Researcher: An arginine sits in a loop at this site, just ahead of a glycine and two serines. It belongs to our target, a sulfotransferase family protein from Echinacea: MMSEEPSRVILWTIPRGSSTAFSLSISRIPDVEMWMEPYGFAHIAELNAKVEEGVALPKEYDGNEKLYEKVAGHVSTAMGRRFFPETLSYSKIKKTLEGITAKHVFVKDMAYGMFGKDAIQYIPSGFRHSFLIRNPDLVFPGLHKMYYNHFKAINRLLPEEKDEASFDVRNHNELGSHANYFKTMRDLWSYIRKGIDPKAVILDSTDLLADPRRVLSRWCEAVGLPFDESMLSWNPDVKEMGSWNWGSDWAGQASFDIFHASVLRSTCFTPPKAPQTRNQLTDDVIELAEAAMPFYEEMYRHRIHVDEKHGPNEG

The starting design is a 67-residue minibinder with two helices: SLEELAERFYALPAKRYDAFEEASEAALERGGGSEAERRELLRQLQAVIFIHMYDEFFELLDLFRER

This is the structural model for those sequences.
Amino acid sequence: MMSEEPSRVILWTIPRGSSTAFSLSISRIPDVEMWMEPYGFAHIAELNAKVEEGVALPKEYDGNEKLYEKVAGHVSTAMGRRFFPETLSYSKIKKTLEGITAKHVFVKDMAYGMFGKDAIQYIPSGFRHSFLIRNPDLVFPGLHKMYYNHFKAINRLLPEEKDEASFDVRNHNELGSHANYFKTMRDLWSYIRKGIDPKAVILDSTDLLADPRRVLSRWCEAVGLPFDESMLSWNPDVKEMGSWNWGSDWAGQASFDIFHASVLRSTCFTPPKAPQTRNQLTDDVIELAEAAMPFYEEMYRHRIHVDEKHGPNEG
Amino acid sequence: SLEELAERFYALPAKRYDAFEEASEAALERGGGSEAERRELLRQLQAVIFIHMYDEFFELLDLFRER
Repeated sequence: MMSEEPSRVILWTIPRGSSTAFSLSISRIPDVEMWMEPYGFAHIAELNAKVEEGVALPKEYDGNEKLYEKVAGHVSTAMGRRFFPETLSYSKIKKTLEGITAKHVFVKDMAYGMFGKDAIQYIPSGFRHSFLIRNPDLVFPGLHKMYYNHFKAINRLLPEEKDEASFDVRNHNELGSHANYFKTMRDLWSYIRKGIDPKAVILDSTDLLADPRRVLSRWCEAVGLPFDESMLSWNPDVKEMGSWNWGSDWAGQASFDIFHASVLRSTCFTPPKAPQTRNQLTDDVIELAEAAMPFYEEMYRHRIHVDEKHGPNEG
Repeated sequence: SLEELAERFYALPAKRYDAFEEASEAALERGGGSEAERRELLRQLQAVIFIHMYDEFFELLDLFRER
């Protein structure tokens, strides 16, 4: 049941890629040290340093401790929870991940954490790499709805945005870079498979939700983690999730009660949602999805396939 | 209800958004460099923060809707 050899695995993902359910599933594997988006938060710290302090944040933590303390304060305010300064440094993250002595290590991270040539130098050695992708036709309708409700809640809807149907993501500068998530993911995958991990694997979110047993089993085999049926369902435990490596006081955040109530209802993967037809989508969603689609389709062609007739029914 | 939880979650960023925006605008007024470049960086930062916060919550909410 358990792999005899230690495994070190990164799952690169994009927003709305179903990575939270994946993380809950992987946490069922014994002796897995869980790491949540360390490079994603390091990227946020770099942006914060430029905005709040007017400087480029050096990727090396040593010698820059006071600057990192200031930047961690800014990130903590922005995220609503207290971040530990050293966990926001690319150099310290790389060193820490490479030095973990746990039997298995699982890192879930956002591909935008590796935006730019300087960041990719900090990919940790000794890790297997995997990518969770999702069809832009499923991603962008959800983003449209999410941002409508967000701008409604903060009273920032434009006068012409009287309901969800009239909301246009393209009218909001904050949202104009979302197609870059797919390009950044494709660029990272292309870089990694060329040398760092030629065996890097790609999972499609719809495939995962439609047949989690087969997709997870193949993923575990590819990355050297033990697959077990216990990964297909879980008894949610917010206290356990709070023990994962978030780089912050995750359990102390103001939204904790909301997450607690939400997590208690999660027990398994749910079936994938059917995509809306294009005539059901708003023009902004169509435009964003079309811009992202070539990057998704390139990766999709190399995904782990689950429609083959292999293996016995073990159920 | 899940609708009530979602409404509460949408409201959480509003207070942080205002506070963050105020702090960032103050830093822009103090800092050197092009104002246009610094405003673009602020927009990039806001986008990443908000999508990160919402993505974590919405993945959980979608998973929690039974059947």

Modeller: All the structures and binding outcomes we discuss are computed, and none is measured. Swapped residues are the binder's, and the partners they touch are the target's.

Researcher: The first round is L2F/L41Q. Leu2 only grazes Arg265, and Leu41 rests against Lys50. What happens?

Modeller: The pair is predicted to be neutral, so the starting design stays. Phe2 finds no lasting partner and Gln41 only brushes Lys50 and Val51, which suggests these edge contacts contribute little.

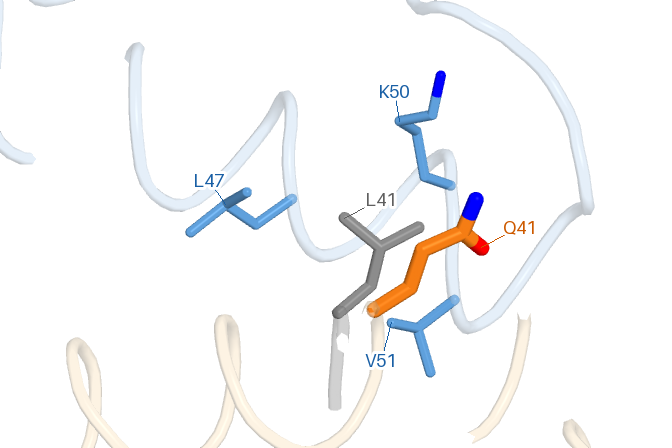
L41Q beside target Leu47, Lys50 and Val51, with the old side chain gray, the new one orange and target residues blue. Dashes in these pictures mark polar contacts in a single prediction; the text follows the consensus of the predictions, so the two can differ.

Researcher: And Q44E/I49Y/E66G/R67Q? Gln44 skims Leu47, Ile49 lies against Ile44 and Met79, and Glu66 and Arg67 have no regular partners.

Modeller: Predicted affinity increases, and all four swaps carry forward. Tyr49 keeps the isoleucine's contacts, adds Ala78 and hydrogen-bonds to Asn48, while Glu44 settles against Leu47. Gly66 and Gln67 hardly engage. Tyrosine plausibly suits a greasy patch with a polar rim, though its share isn't isolated.

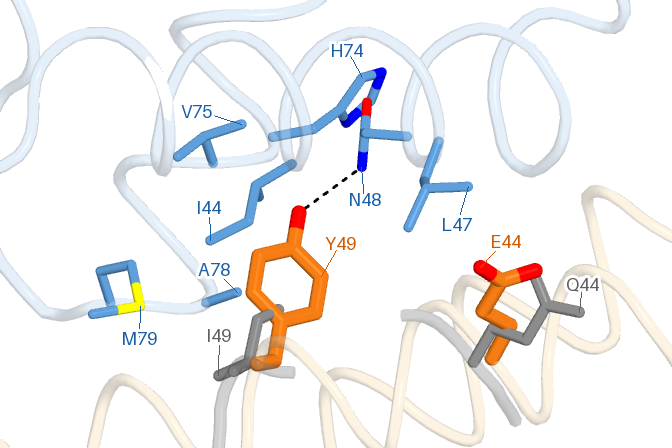
I49Y and Q44E with target Ile44, Leu47, Asn48, Ala78 and Met79.

Researcher: What about R16M/Y54W/D55A/G66H? Binder Arg16 hydrogen-bonds to the Met79 backbone. Tyr54 touches Met146 and hydrogen-bonds to His150, Asp55 has a salt bridge and backbone hydrogen bonds with target Arg16, and Gly66 is scarcely involved.

Modeller: That is a predicted loss. Met16 reaches Ala78, His66 meets Thr270, and Trp54 keeps the packing without the hydrogen bond. Ala55 only grazes target Arg16. Giving up these polar links probably costs more than the new packing returns.

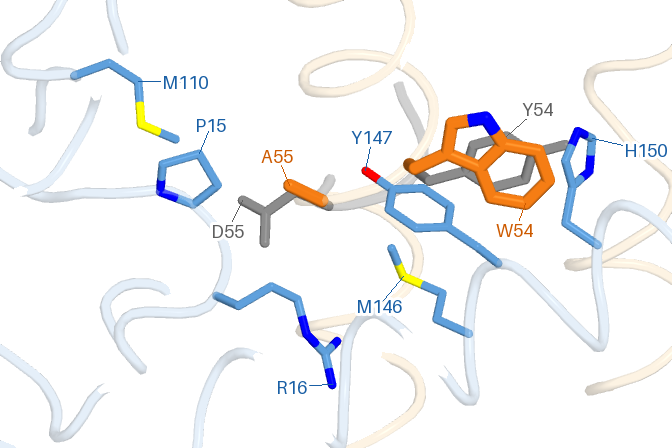
D55A and Y54W with target Pro15, Arg16, Met146 and His150.

Researcher: Next is F50Y/E56M/F57L/L61D. Phe50 sits against Tyr147 and His150, and Glu56 pairs with Arg81 but lies near the like-charged Glu37. Phe57 touches Ser255, and Leu61 brushes Phe259.

Modeller: The set is predicted to be deleterious. Tyr50 adds a hydrogen bond to His150, Met56 reaches Thr20, Trp246, Trp250 and Phe259, and Leu57 meets Phe259. Asp61 has no partner, and binder Asp55 loses its salt bridge. That may outweigh the additions, but no single swap can be blamed.

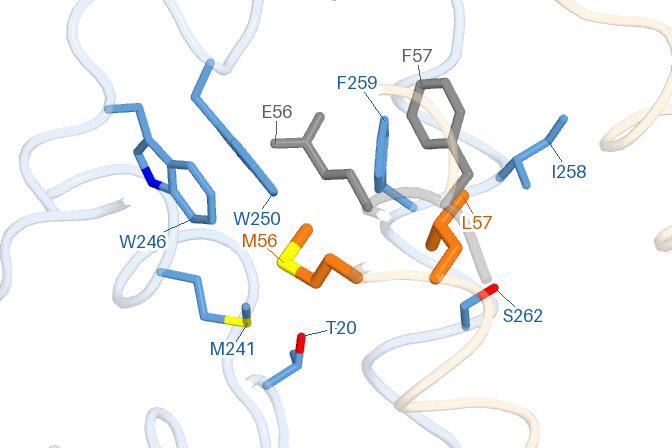
E56M and F57L with target Thr20, Trp246, Trp250 and Phe259.

Researcher: How does A27V/R30M/V48I/D55V fare? Ala27 touches Glu52 and Arg30 grazes it. Val48 fits against Ile44, Leu47 and Tyr112, and Asp55 holds target Arg16.

Modeller: It is far less likely to bind, by the model. No reliable pose emerges, so there are no new contacts to read. Valine cannot replace the aspartate's charge pairing, which is one possible cause.

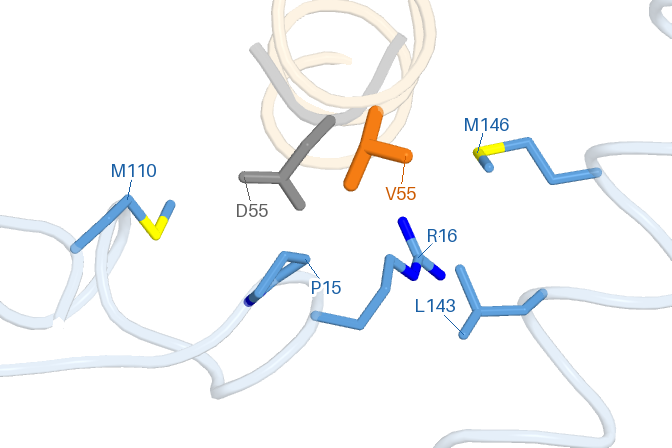
D55V with target Pro15, Arg16 and Met146.

Researcher: Then A14Y/R43Y/Y49N/Y54Q? Ala14 meets Ala153 and Ile154, and Arg43 meets Asn173 and Glu174. Tyr49 covers the Ile44 patch, and Tyr54 lies against Met146 and His150.

Modeller: Predicted affinity decreases sharply, and the binder cannot be placed with confidence. Replacing both aromatic rings with smaller amides probably strips away nonpolar surface, and tyrosine may crowd the space Ala14 occupies.

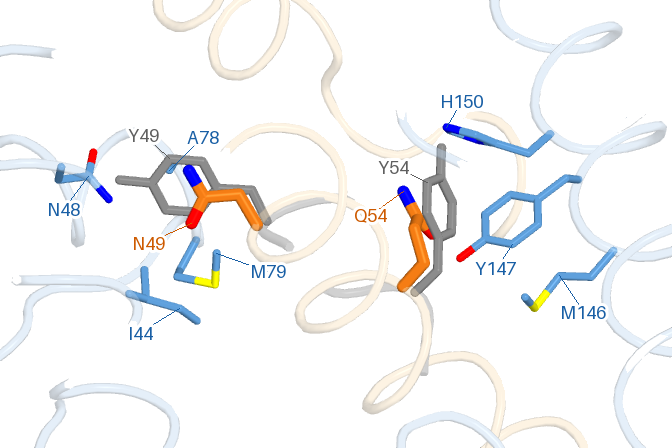
Y49N and Y54Q with target Ile44, Asn48, Met79, Met146 and His150.

Researcher: Take Y49A/L63G. Tyr49 has its patch and its bond to Asn48. Leu63 touches Thr20, Leu24, Met241 and Ser266, with backbone hydrogen bonds to Arg265 and Ser266.

Modeller: This is a predicted loss, with the pose too uncertain to interpret. Both swaps remove nonpolar bulk, and glycine may also loosen the helix.

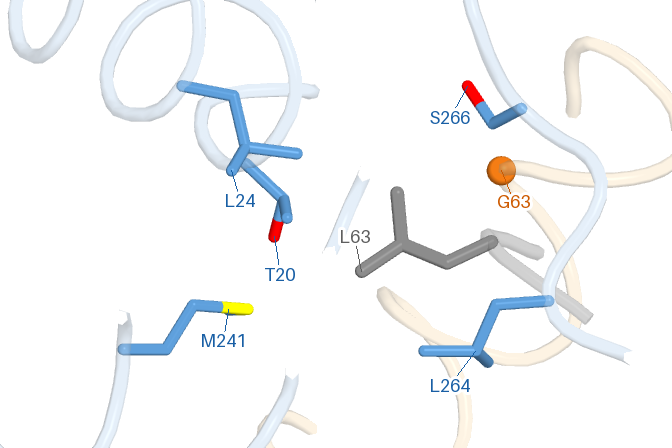
L63G, laid onto the earlier design's pose, with target Thr20, Leu24, Met241 and Ser266.

Researcher: What does A23R do alone? Ala23 hardly reaches Glu52.

Modeller: It is predicted to be beneficial and joins the best design so far. Arg23 lies along Glu52 and forms a salt bridge with it. This gain belongs to one swap, probably because the long, positive side chain spans a gap that alanine cannot.

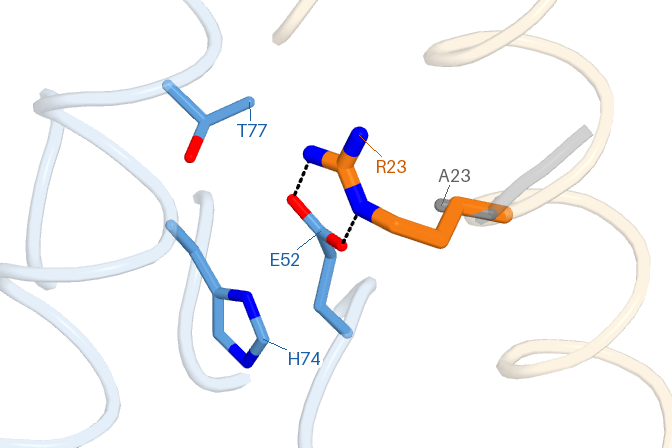
A23R with target Glu52, His74 and Thr77.

Researcher: And Y17S/Y49M? Tyr17 leans on Ile154 and Arg156. Tyr49 touches Ile44, Val75, Ala78 and Met79 and bonds to Asn48.

Modeller: A large predicted loss follows. Ser17 keeps no lasting contact. Met49 retains much of the packing but loses Val75 and the hydrogen bond, so either missing tyrosine could be responsible.

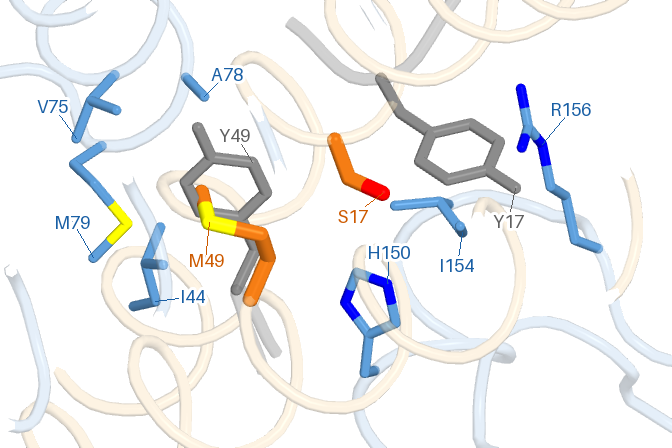
Y49M and Y17S with target Ile44, Val75, Met79, Ile154 and Arg156.

Researcher: Consider Y17Q/L45W/V48F/M53L. Tyr17 is as before, and Leu45 touches Leu47, Asn48 and Val51. Val48 meets Ile44, Leu47 and Tyr112, while Met53 skims Ala78 and Met79.

Modeller: Predicted affinity decreases steeply. Trp45 extends to Ile44 and Ala78, Phe48 trades Ile44 for His43 and Tyr181, and Leu53 meets Met79. Gln17 only brushes Ile154. The big rings may be wedging the helix out of place, or the lost tyrosine may be the trouble.

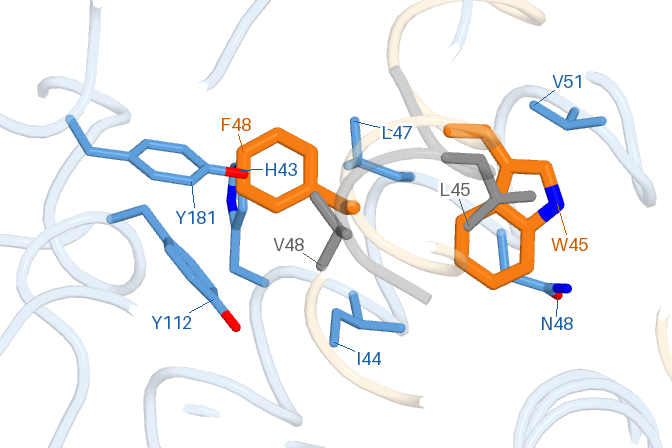
V48F and L45W with target His43, Ile44, Leu47, Val51, Tyr112 and Tyr181.

Researcher: What of L5Y/R30Q/F57Y/Q67E? Leu5 rests on Ile258 and Phe57 on Phe259. Arg30 grazes Glu52, and Gln67 grazes Thr270.

Modeller: By the model, it is less likely to bind. Tyr5 shifts to Ala261, Tyr57 stays on Phe259, Gln30 loses touch, and Glu67 skims Arg134 and Lys273. These modest changes don't clearly explain the result.

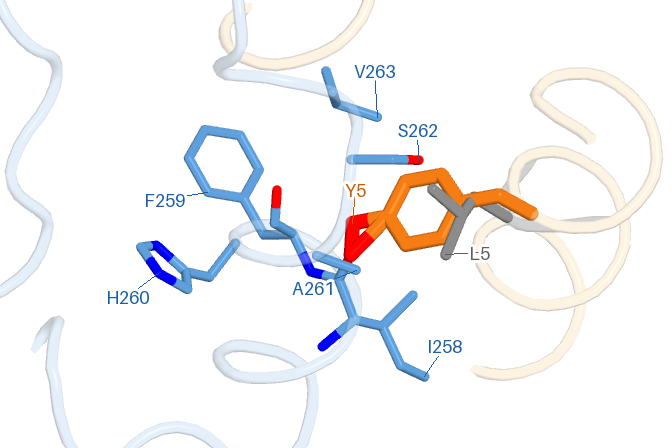
L5Y with target Ile258, Phe259 and Ala261.

Researcher: Now L2F/F9I/E21D/I51Y. Leu2 has no steady partner, Phe9 touches Ser255 and Ile258, and Glu21 pairs with Arg156. Ile51 nestles among Pro15, His178 and Tyr181.

Modeller: Together they are predicted to be strongly deleterious. Phe2 remains free, Ile9 keeps only Ile258, and Asp21 preserves the salt bridge. Tyr51 adds Tyr147 and a hydrogen bond to His178. The contacts don't account for so large a drop, though tyrosine may be too bulky there.

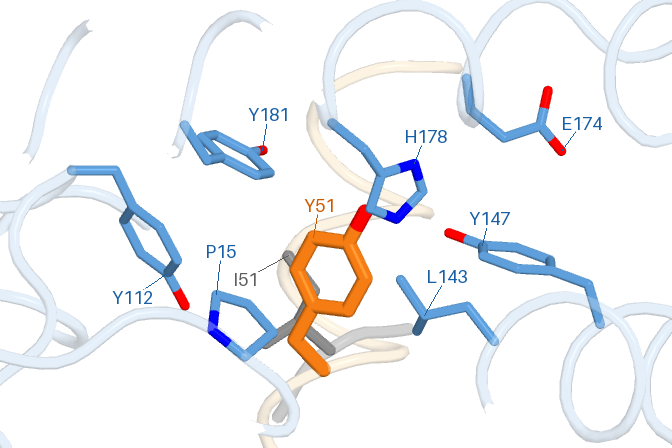
I51Y with target Pro15, Tyr147, His178 and Tyr181.

Researcher: And L2F/L12M/F50Q/E59S? Leu2 is free, Leu12 touches Ser255 and Ile258, and Phe50 touches Tyr147 and His150. Glu59 hydrogen-bonds to the backbone from Gly17 through Thr20.

Modeller: Predicted affinity decreases. Phe2 is still free and Met12 adds Ala254, but Gln50 leaves its aromatic neighbours. Ser59 bonds to target Arg16 instead of that backbone. A row of backbone amides suits a carboxylate, so losing Glu59 is a likely contributor.

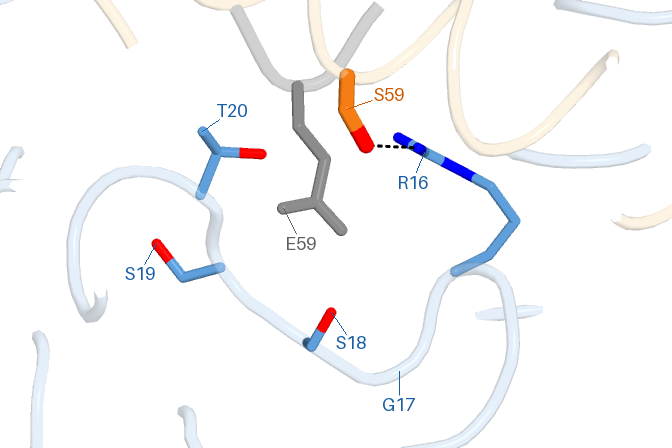
E59S with target Arg16, Gly17, Ser18, Ser19 and Thr20.

Researcher: How about E56F/F64S? Glu56 pairs with Arg81 and hydrogen-bonds to Trp250. Phe64 touches Pro236 and Ser262, with a backbone bond to Arg265.

Modeller: That is a large predicted gain, and both swaps carry forward. Phe56 sits among Thr20, Met36, Met241, Trp244, Trp246 and Phe259. Ser64 touches Leu264 and hydrogen-bonds to the Arg265 backbone. This largely nonpolar pocket probably suits a ring better than a charge. Methionine reached part of it in a set that lost ground, however, and Ser64 may share the credit.

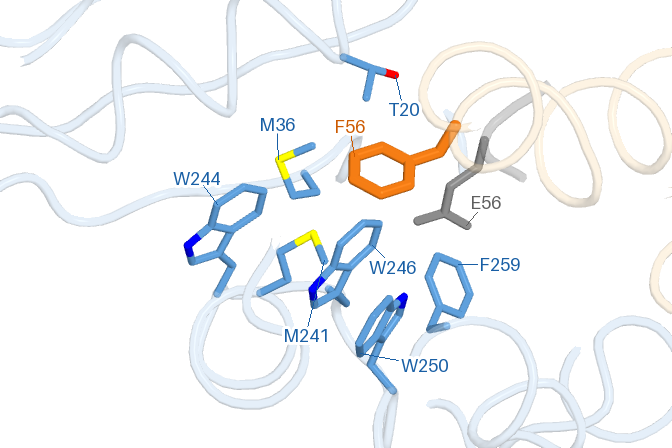
E56F with target Thr20, Met36, Met241, Trp244, Trp246 and Phe259.

Researcher: What follows from R16A/F20I/E44D/Q46R? Binder Arg16 bonds to the Thr77 and Ala78 backbone. Glu44 touches Leu47 and bonds to Ser177 and Tyr181. Phe20 skims Glu52 and Ala78, and Gln46 skims Glu174.

Modeller: The design is much less likely to bind, by the model. Arg46 gains a salt bridge with Glu174, Ile20 meets Glu52, and Ala16 touches Ala78. But Ala16 and the shorter Asp44 lose their predecessors' hydrogen bonds, suggesting that reach matters as well as charge.

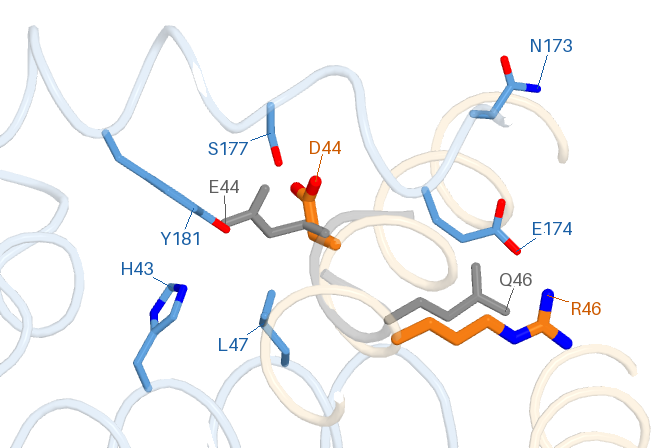
E44D and Q46R with target Leu47, Glu174, Ser177 and Tyr181.

Researcher: And L2Y/Q46K/Y49F/F56L? Leu2 now touches Val263, and Gln46 skims Glu174. Tyr49 holds its patch and Asn48, and Phe56 occupies the pocket.

Modeller: These are predicted to be heavily deleterious. Tyr2 loses contact, while Lys46 rests on Glu174. Phe49 gives up Ile44 and the Asn48 bond, and Leu56 retains only Thr20 and Trp246. A half-filled pocket and a missing hydroxyl are both plausible causes.

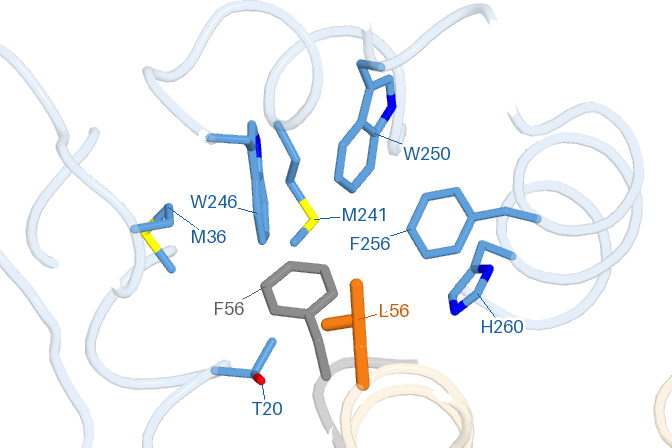
F56L with target Thr20, Met36, Met241 and Trp246.

Researcher: Which design is best overall?

Modeller: The one carrying A23R/Q44E/I49Y/E56F/F64S/E66G/R67Q. It has a confidently modelled interface and is predicted to be far more likely to bind than the start: SLEELAERFYALPAKRYDAFEERSEAALERGGGSEAERRELLRELQAVYFIHMYDFFFELLDLSRGQ

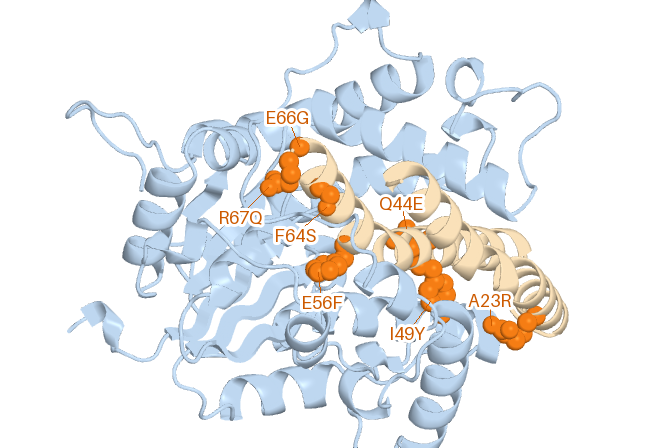
The whole final complex, with the target pale blue, the binder pale orange and side chains that differ from the start as orange spheres.

Researcher: So what does this target want from a binder?

Modeller: The predictions favor a second helix that combines nonpolar packing with well-placed acids. Phenylalanine at binder position 56 fills the tryptophan and methionine pocket, and tyrosine at 49 covers Ile44 and Met79 while bonding to Asn48. Asp55 pairs with target Arg16, Glu59 meets the backbone just beyond it, and Glu44 reaches Ser177 and Tyr181. On the first helix, they favor arginine at 23 opposite Glu52, and keeping binder Arg16 and Tyr17.

They also lean toward keeping rings at 50 and 54 and leucine at 63. They argue against shrinking these anchors, removing the acids, or putting large rings at 45, 48 and 51. Only Arg23 appears as a lone swap, so the other preferences are inferences from combined changes.